Engineer: The target is a peptidoglycan binding domain-containing protein from Candidatus Levybacteria, with this sequence: MQQTKKQKLRVKRKKFGLVLMLTGYSILLLTGFSYLVQLRFFPDALISPISKQSFASIAAVLERKKIAYESIEKIDNYYLIRMKDNGEVLIPDKKNLEEQVSSLQLILARLKIEGKTFRRLDFRYEKTVILF

The starting design is an 82-residue minibinder: KEPLLMLEDDEEMFRYILEIVEENIEDPEELREVKEELYEIFRRARRGGGGGRRRRREEEREAMREIMRVLRRYGIRVYFLP

The predicted pose of the binder on its target:
């Protein structure tokens, strides 16, 4: 009687071990396949997702406000914007982007009326700095 | 708002002005002379800030005008917007 019960328990443990191994294999295969599918279909998204989001945000604001630019580069804690008709603009990434681009728009309009161009326009500090 | 952060903001602006000077002045003797003039302006502006709020802002504006005058003598056109 006691030995028959021990034999039944040992067989159940072997079956549970097999089920656990098969379940683990299935999870690994599904995870591996999902990862390979992501790499094959979205290779660009894995290369620079954060940089792409950042550039799209500032580029979208600049284009919505109709500000012409040649390029946008992220450097540490600010964006470097090279302008078509002027030098460069430095916009910090931790301040409200809409407010800063609106200020840029006003300064550009003022300088155009005065017939002036700049080498650098820097918004990173408490006062806006213009270098001619 | 911590007092160190406000002091660091003023120091950051001054360091940036020194970087602009270093980018635009090649002669080591002129560079040293400009830096000494700018250091004097900065130290005087910080020492004189013990007045009221309006006096402090007026002293800051005066210091910025002096900095712009110094830089213009060396051919550097820098302006500060409020």

Where do they meet?

Analyst: Along the target's strands and loops from Arg119 to Phe132, plus Ile107 in a helix. Residues numbered above 100 are always the target's. The binder's first helix lays Met13, Tyr16 and Ile20 against Tyr125, Val129 and Leu131, while Tyr16, Glu23 and Asn24 make polar contacts with Arg119, Arg120 and Asp122. Its stretch from Arg77 to Leu81 pairs backbone to backbone with the target's Thr128, Ile130 and Phe132. No binder here has been made or tested; all structures and outcomes are computed.

Engineer: The first trial changes Met68 to Arg and Ile76 to Val. Do they help binding, hinder it, or neither?

Analyst: A predicted help, so both enter the baseline. Position 68 has no lasting target contact either way, and Val76 only grazes Leu131, as Ile did. Elsewhere, Met64 gains contact with Lys127. The third helix may settle differently, but neither edit can be credited alone.

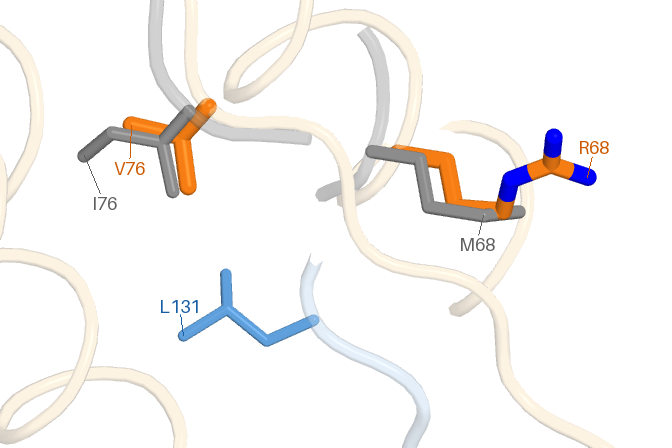
Binder edits Ile76 to Val and Met68 to Arg with target Leu131, showing old side chains in gray, new ones in orange and target residues in blue. Throughout, dashed lines are the polar contacts of just the one model drawn; some don't hold up in repeat predictions, and the text doesn't count them.

Engineer: Sort Ile20 to Tyr, Glu23 to Gly and Phe80 to Tyr, together: stronger binder, weaker, or no change?

Analyst: Much weaker, by prediction, so the baseline stays. Ile20 rests on Leu131, Glu23 forms a salt bridge with Arg120, and Phe80 covers Val129. The variant has no reliable placement. Losing the bridge, loosening the helix with glycine or bringing hydroxyls into greasy contacts could each contribute.

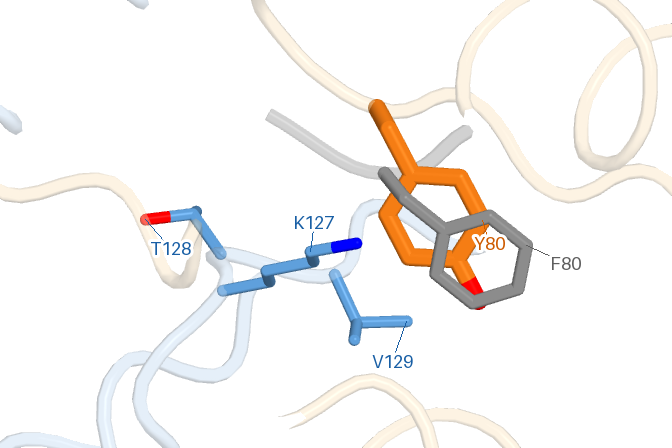
Binder edit Phe80 to Tyr with target Lys127, Thr128 and Val129.

Engineer: Which way does Glu23 to Lys, alone, shift affinity?

Analyst: Predicted affinity falls sharply, and the edit is dropped. A positive side chain replaces the acid that pairs with Arg120, and the binding arrangement becomes uncertain. I infer that this arginine needs a negative partner.

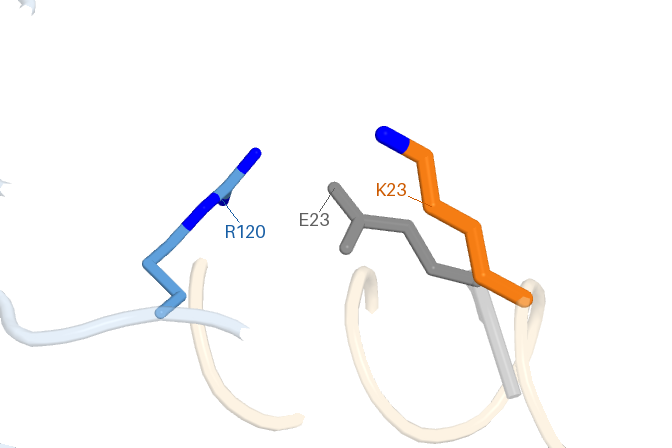
Binder edit Glu23 to Lys with target Arg120.

Engineer: What is your verdict on Glu60 to Ala?

Analyst: A large predicted hindrance, and it is not kept. Glu60, in the third helix, lies against Lys127 and forms a salt bridge with it. With Ala, no dependable complex emerges. Alanine gives up both reach and charge, so either could matter.

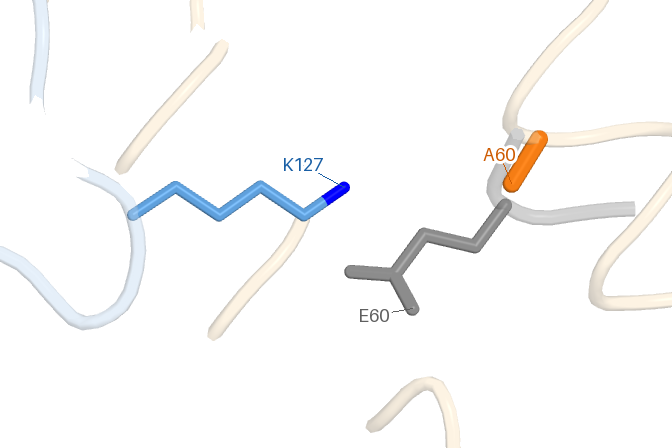
Binder edit Glu60 to Ala with target Lys127.

Engineer: Stronger, weaker or unchanged with Met64 to Leu and Leu81 to Asn?

Analyst: Weaker in the prediction, so we keep neither. Leu64 meets Lys127 as Met did. Asn81 retains the backbone hydrogen bond to Thr128 and leans on that residue, but loses leucine's contacts with Ile107 and Ile130. A polar amide probably suits that hydrophobic patch poorly, though the edits aren't separated.

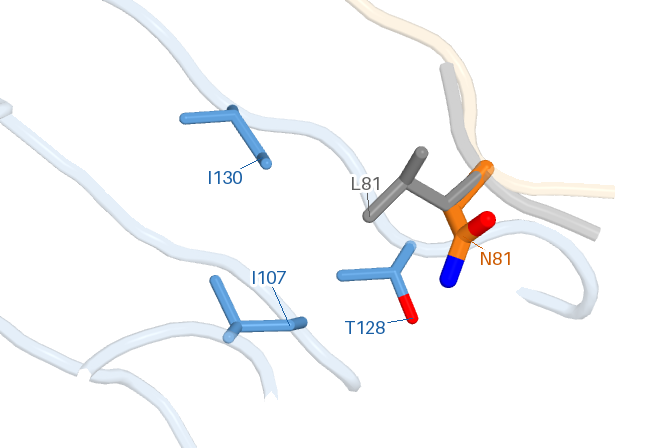
Binder edit Leu81 to Asn with target Ile107, Thr128 and Ile130.

Engineer: Predict the direction for Glu12 to Tyr with Tyr16 to Lys.

Analyst: Steeply downward for expected affinity; the baseline holds. Glu12 lies against Tyr125. Tyr16 hydrogen-bonds to Arg120 and Asp122 while pressing against Asp122, Tyr125 and Val129. The variant cannot be placed with confidence. I suspect lysine cannot replace that combination of ring and hydroxyl, but Tyr12 may share the blame.

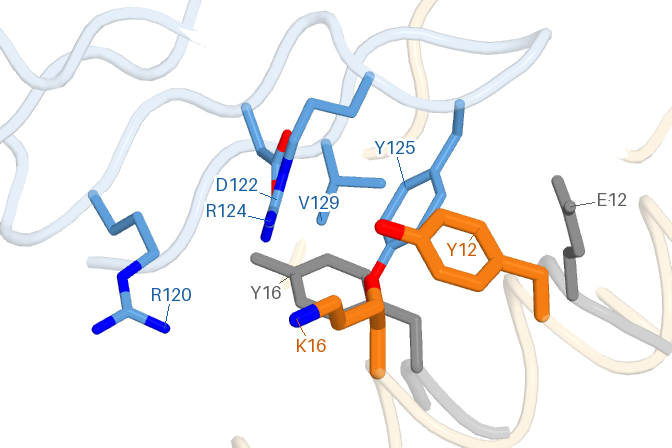
Binder edits Tyr16 to Lys and Glu12 to Tyr with target Arg120, Asp122, Arg124, Tyr125 and Val129.

Engineer: Are Arg77 to Pro and Leu81 to Arg a help or a hindrance?

Analyst: A severe hindrance as modelled, and both are discarded. These residues hold the ends of the strand pairing, at Phe132 and Thr128, and the variant's position is unresolved. Proline lacks a backbone NH and restricts the chain, while Arg81 would bring charge toward Ile107 and Ile130. Either could be disruptive.

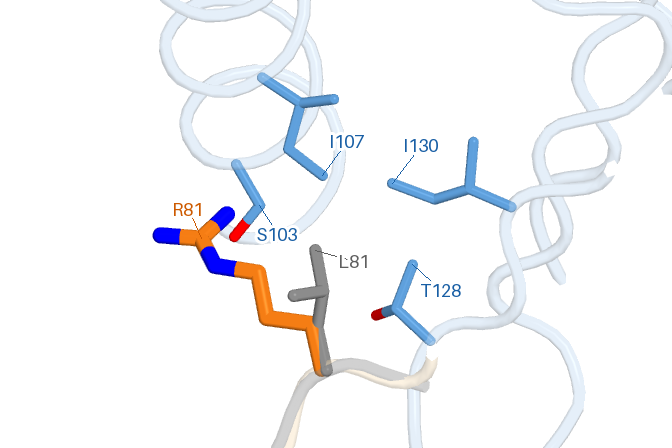
Binder edit Leu81 to Arg with target Ser103, Ile107, Thr128 and Ile130.

Engineer: Which bin does Tyr79 to Leu belong in?

Analyst: Predicted stronger binder, and it joins the baseline. The backbone bond to Ile130 persists, while the side chain moves from Phe132 to Ile130. Val78 gains contact with Leu131, although Leu81 loses its contact with Ile130. The smaller aliphatic side chain may let the strands fit together better.

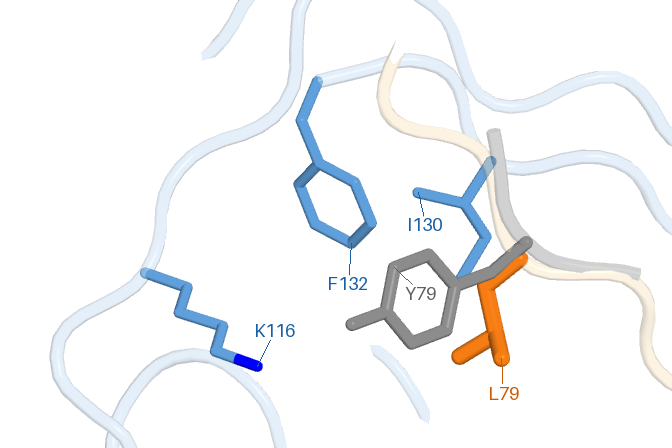
Binder edit Tyr79 to Leu with target Lys116, Ile130 and Phe132.

Engineer: Where does affinity go with Glu2 to Ser, Asp10 to Ala and Glu12 to Ala?

Analyst: Upward, in the prediction, and all three carry forward. Position 2 makes no regular target contact before or after. Asp10 sits near the like-charged Glu126, whereas Ala10 merely brushes it. Ala12 touches Tyr125 more lightly than Glu did, and Leu81 regains Ile130. Relief of repulsion is plausible, but no edit is isolated.

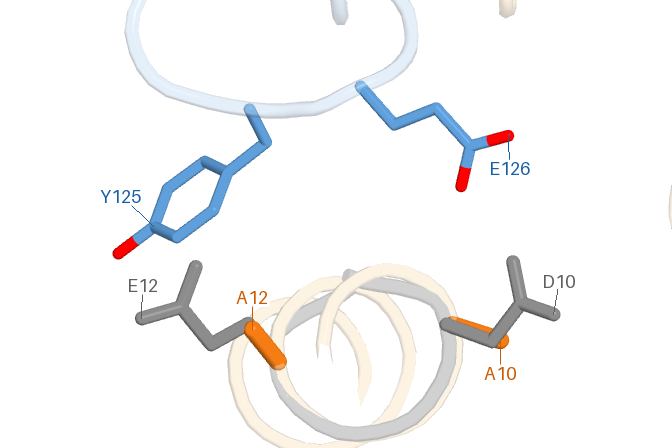
Binder edits Glu12 to Ala and Asp10 to Ala with target Tyr125 and Glu126.

Engineer: Your verdict on Arg61 to Asp?

Analyst: Neither help nor hindrance is predicted, so Arg61 stays. It has no persistent target contact. Asp61 forms a salt bridge with Lys127, but Glu60 stops resting on that lysine. One interaction seems to be traded for another.

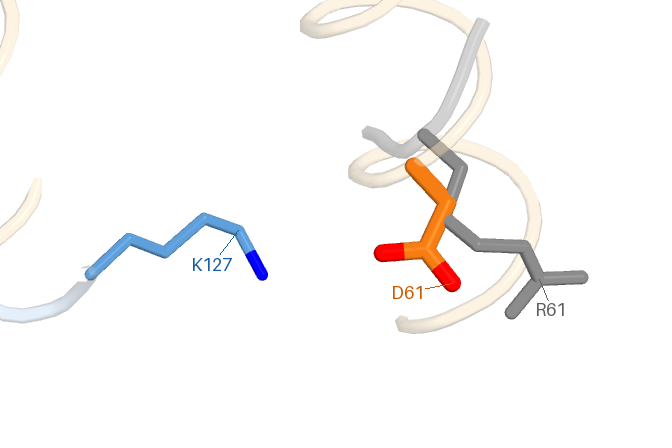
Binder edit Arg61 to Asp with target Lys127.

Engineer: Sort Arg77 to Asp: stronger, weaker or the same?

Analyst: Computed to be weaker, and left out. Asp77 keeps both the backbone bond and the packing with Phe132, but neighboring Val78 loses Leu131. The cost may come from a small shift in the strand, since the contacts at position 77 don't explain it.

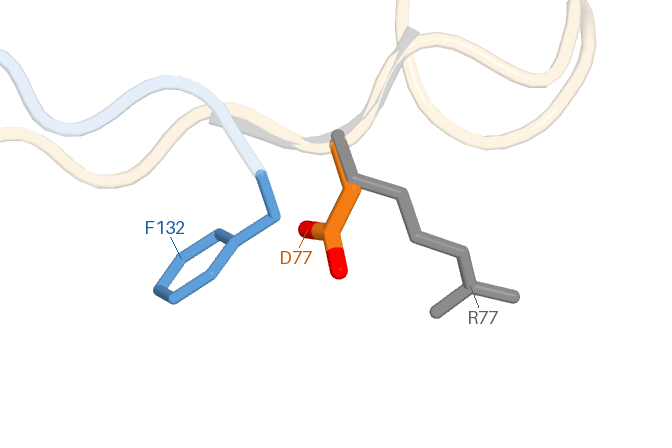
Binder edit Arg77 to Asp with target Phe132.

Engineer: In which direction does Arg56 to Tyr move affinity?

Analyst: Neither; predicted affinity is about the same, and the baseline is unchanged. Neither side chain engages the target consistently, so the ring apparently has nothing to add from this part of the third helix.

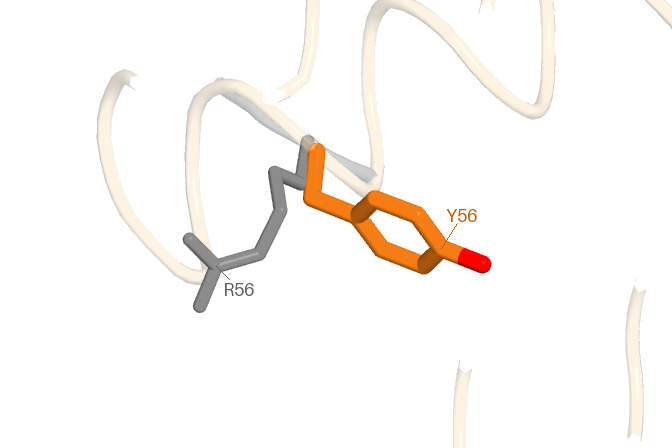
Binder edit Arg56 to Tyr, with no target residue near enough to draw.

Engineer: Does Arg77 to Asp together with Pro82 to Asn help or hinder?

Analyst: It is predicted to hinder, and neither is adopted. Pro82 only skims Thr128, while Asn82 hydrogen-bonds to Lys127. Asp77 keeps its Phe132 contacts, but Val78 again loses Leu131. The new bond apparently fails to offset Asp77.

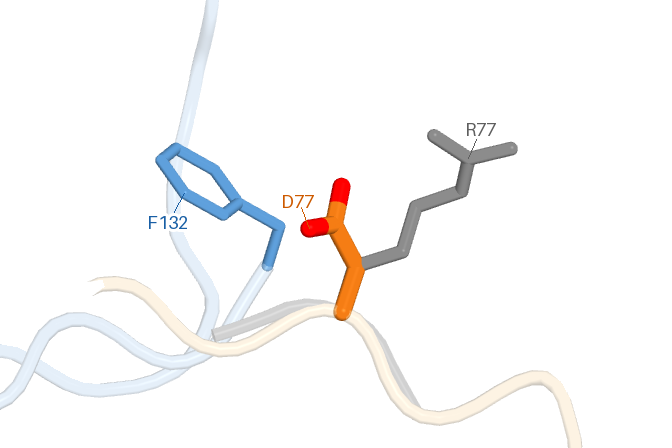
Binder edit Arg77 to Asp with target Phe132.

Engineer: Which bin for Met13 to Val with Leu79 to Val?

Analyst: A far weaker binder, as computed; the baseline stands. Met13 reaches Tyr125 and Val129, and Leu79 lies against Ile130. With both shortened, no trustworthy arrangement is found. Valine may fall short at either site, and it is also less comfortable in a helix than methionine.

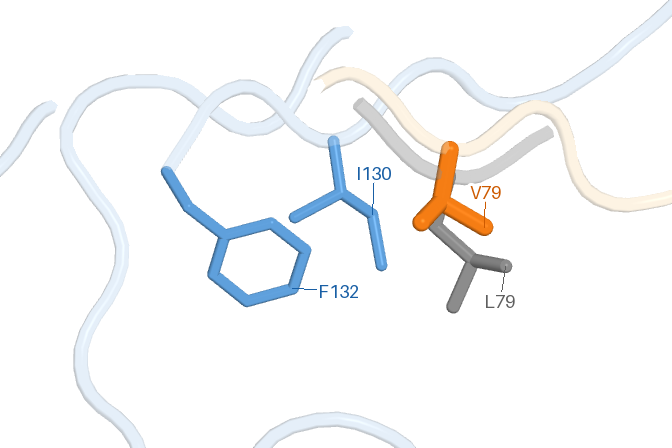
Binder edit Leu79 to Val with target Ile130 and Phe132.

Engineer: Predict the shift from Glu60 to Val with Arg77 to Asp.

Analyst: Downward for modelled affinity, so both are set aside. In this baseline, Glu60 rests on Lys127 but is also near the like-charged Glu126. Val60 removes that repulsion and only just reaches Lys127. Asp77 still holds Phe132, and Val78 again loses Leu131. The result resembles Asp77 alone, so an acid at 60 may not be essential here, despite the alanine result on an earlier baseline.

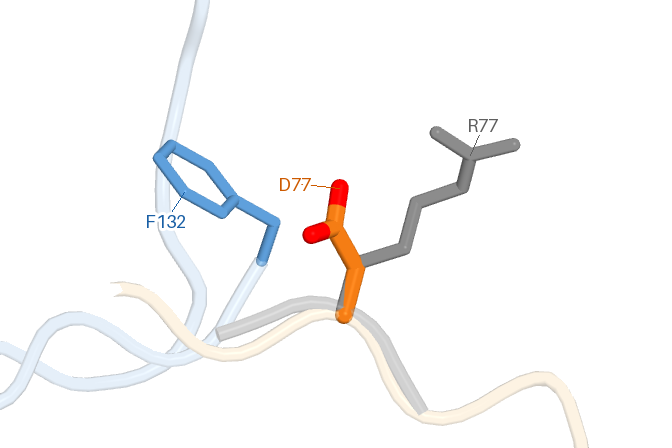
Binder edit Arg77 to Asp with target Phe132.

Engineer: What is the verdict on Asp9 to Tyr with Tyr16 to Ile?

Analyst: A major predicted hindrance, and neither carries forward. Asp9 lies against Glu126, and Tyr16 spans Arg120, Asp122, Tyr125 and Val129. The variant has no convincing docked position. Isoleucine cannot make tyrosine's side-chain hydrogen bonds, which is a likely cause, though Tyr16 again changes alongside another residue.

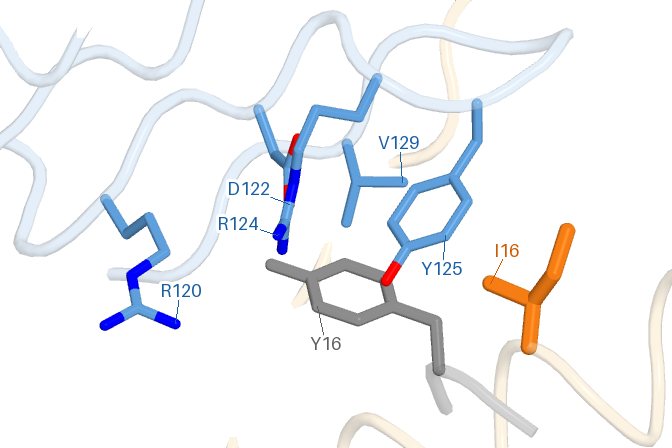
Binder edit Tyr16 to Ile with target Arg120, Asp122, Arg124, Tyr125 and Val129.

Engineer: Stronger, weaker or no change for Asn24 to Trp?

Analyst: Much weaker by prediction, so Asn24 remains. Its hydrogen bond to Arg119 gives way to a large ring lying against Arg119 and Leu131. The binder shifts, and Glu60 loses its contact with Lys127. The ring seems to gain local packing at the expense of the overall fit.

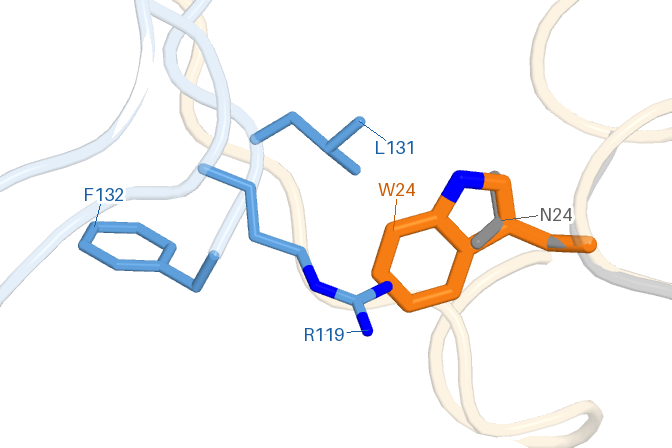
Binder edit Asn24 to Trp, with the old binder laid onto the new pose, beside target Arg119, Leu131 and Phe132.

Engineer: Which way does affinity move with Phe80 to Ile and Pro82 to Tyr?

Analyst: Far downward, in the prediction, and we keep neither. Ile80 contacts Lys127 in place of Val129, and Tyr82 exchanges proline's light touch on Thr128 for Lys127 too. Met64 loses Lys127, and Val78 loses Leu131. Uncovering Val129 and crowding the lysine could both be costly.

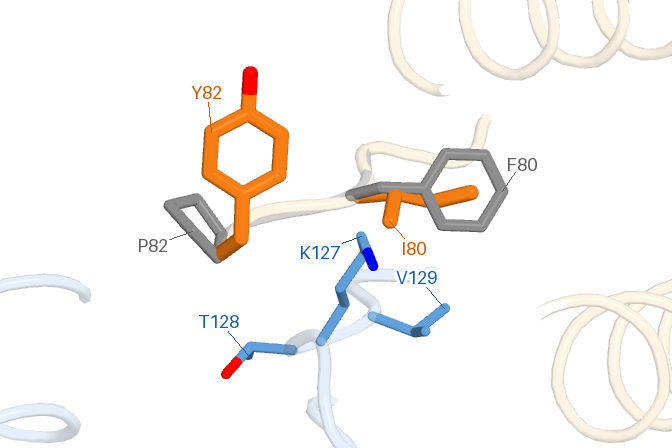
Binder edits Phe80 to Ile and Pro82 to Tyr with target Lys127, Thr128 and Val129.

Engineer: Help, hindrance or neither for Glu23 to Tyr, Asn24 to Tyr and Phe80 to Met?

Analyst: A large hindrance is predicted, leaving the baseline as it is. The edits replace the partners of Arg120, Arg119 and Val129 at once, and the resulting placement is unreliable. That agrees with the single edits at 23 and 24, but says little about Met80 itself.

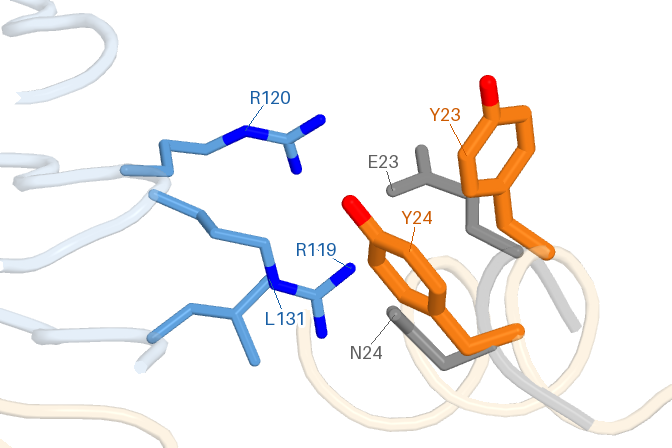
Binder edits Asn24 to Tyr and Glu23 to Tyr, with the variant laid onto the earlier design's pose, beside target Arg119, Arg120 and Leu131.

Engineer: Which design comes out best overall?

Analyst: The one combining Glu2 to Ser, Asp10 to Ala, Glu12 to Ala, Met68 to Arg, Ile76 to Val and Tyr79 to Leu. It is predicted to bind far better than the start, with a confidently modelled interface. Its sequence is: KSPLLMLEDAEAMFRYILEIVEENIEDPEELREVKEELYEIFRRARRGGGGGRRRRREEEREAMREIRRVLRRYGVRVLFLP

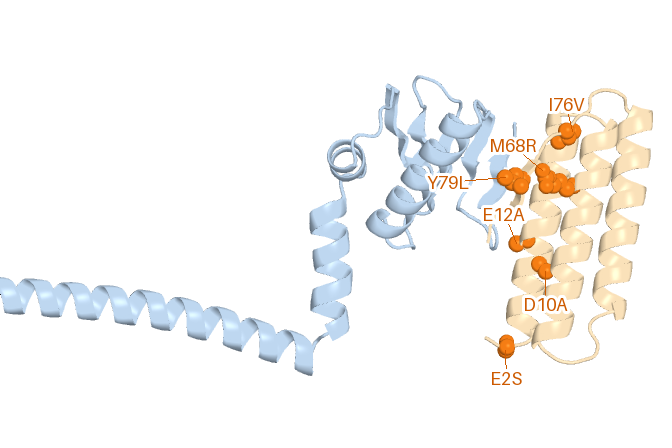
The whole final complex, with the target in pale blue, the binder in pale orange and side chains that differ from the start as orange spheres.

Engineer: So what does this target want from a binder?

Analyst: The predictions favor backbone pairing with its Thr128, Ile130 and Phe132, supported by hydrophobic side chains: the binder's Val78 against Leu131, Leu79 against Ile130, Phe80 over Val129, and Leu81 between Ile107 and Ile130. Position 79 prefers Leu to Tyr, and 77 prefers Arg to Asp.

On the first helix, they favor an acid at 23 for Arg120 and a small hydrogen-bonding residue at 24 for Arg119. Tyr16's ring and hydroxyl and the hydrophobic Met13 and Ile20 also look worth keeping, though the evidence comes from combined edits. From the third helix, Glu60 and Met64 support the target's Lys127.

They disfavor a positive charge at 23, a bulky ring at 24 and alanine at 60. More tentatively, avoid polar residues at 81, proline at 77 and an acid at 10 beside the target's Glu126. An added salt bridge or ring contact offers no predicted benefit here when it displaces an existing interaction.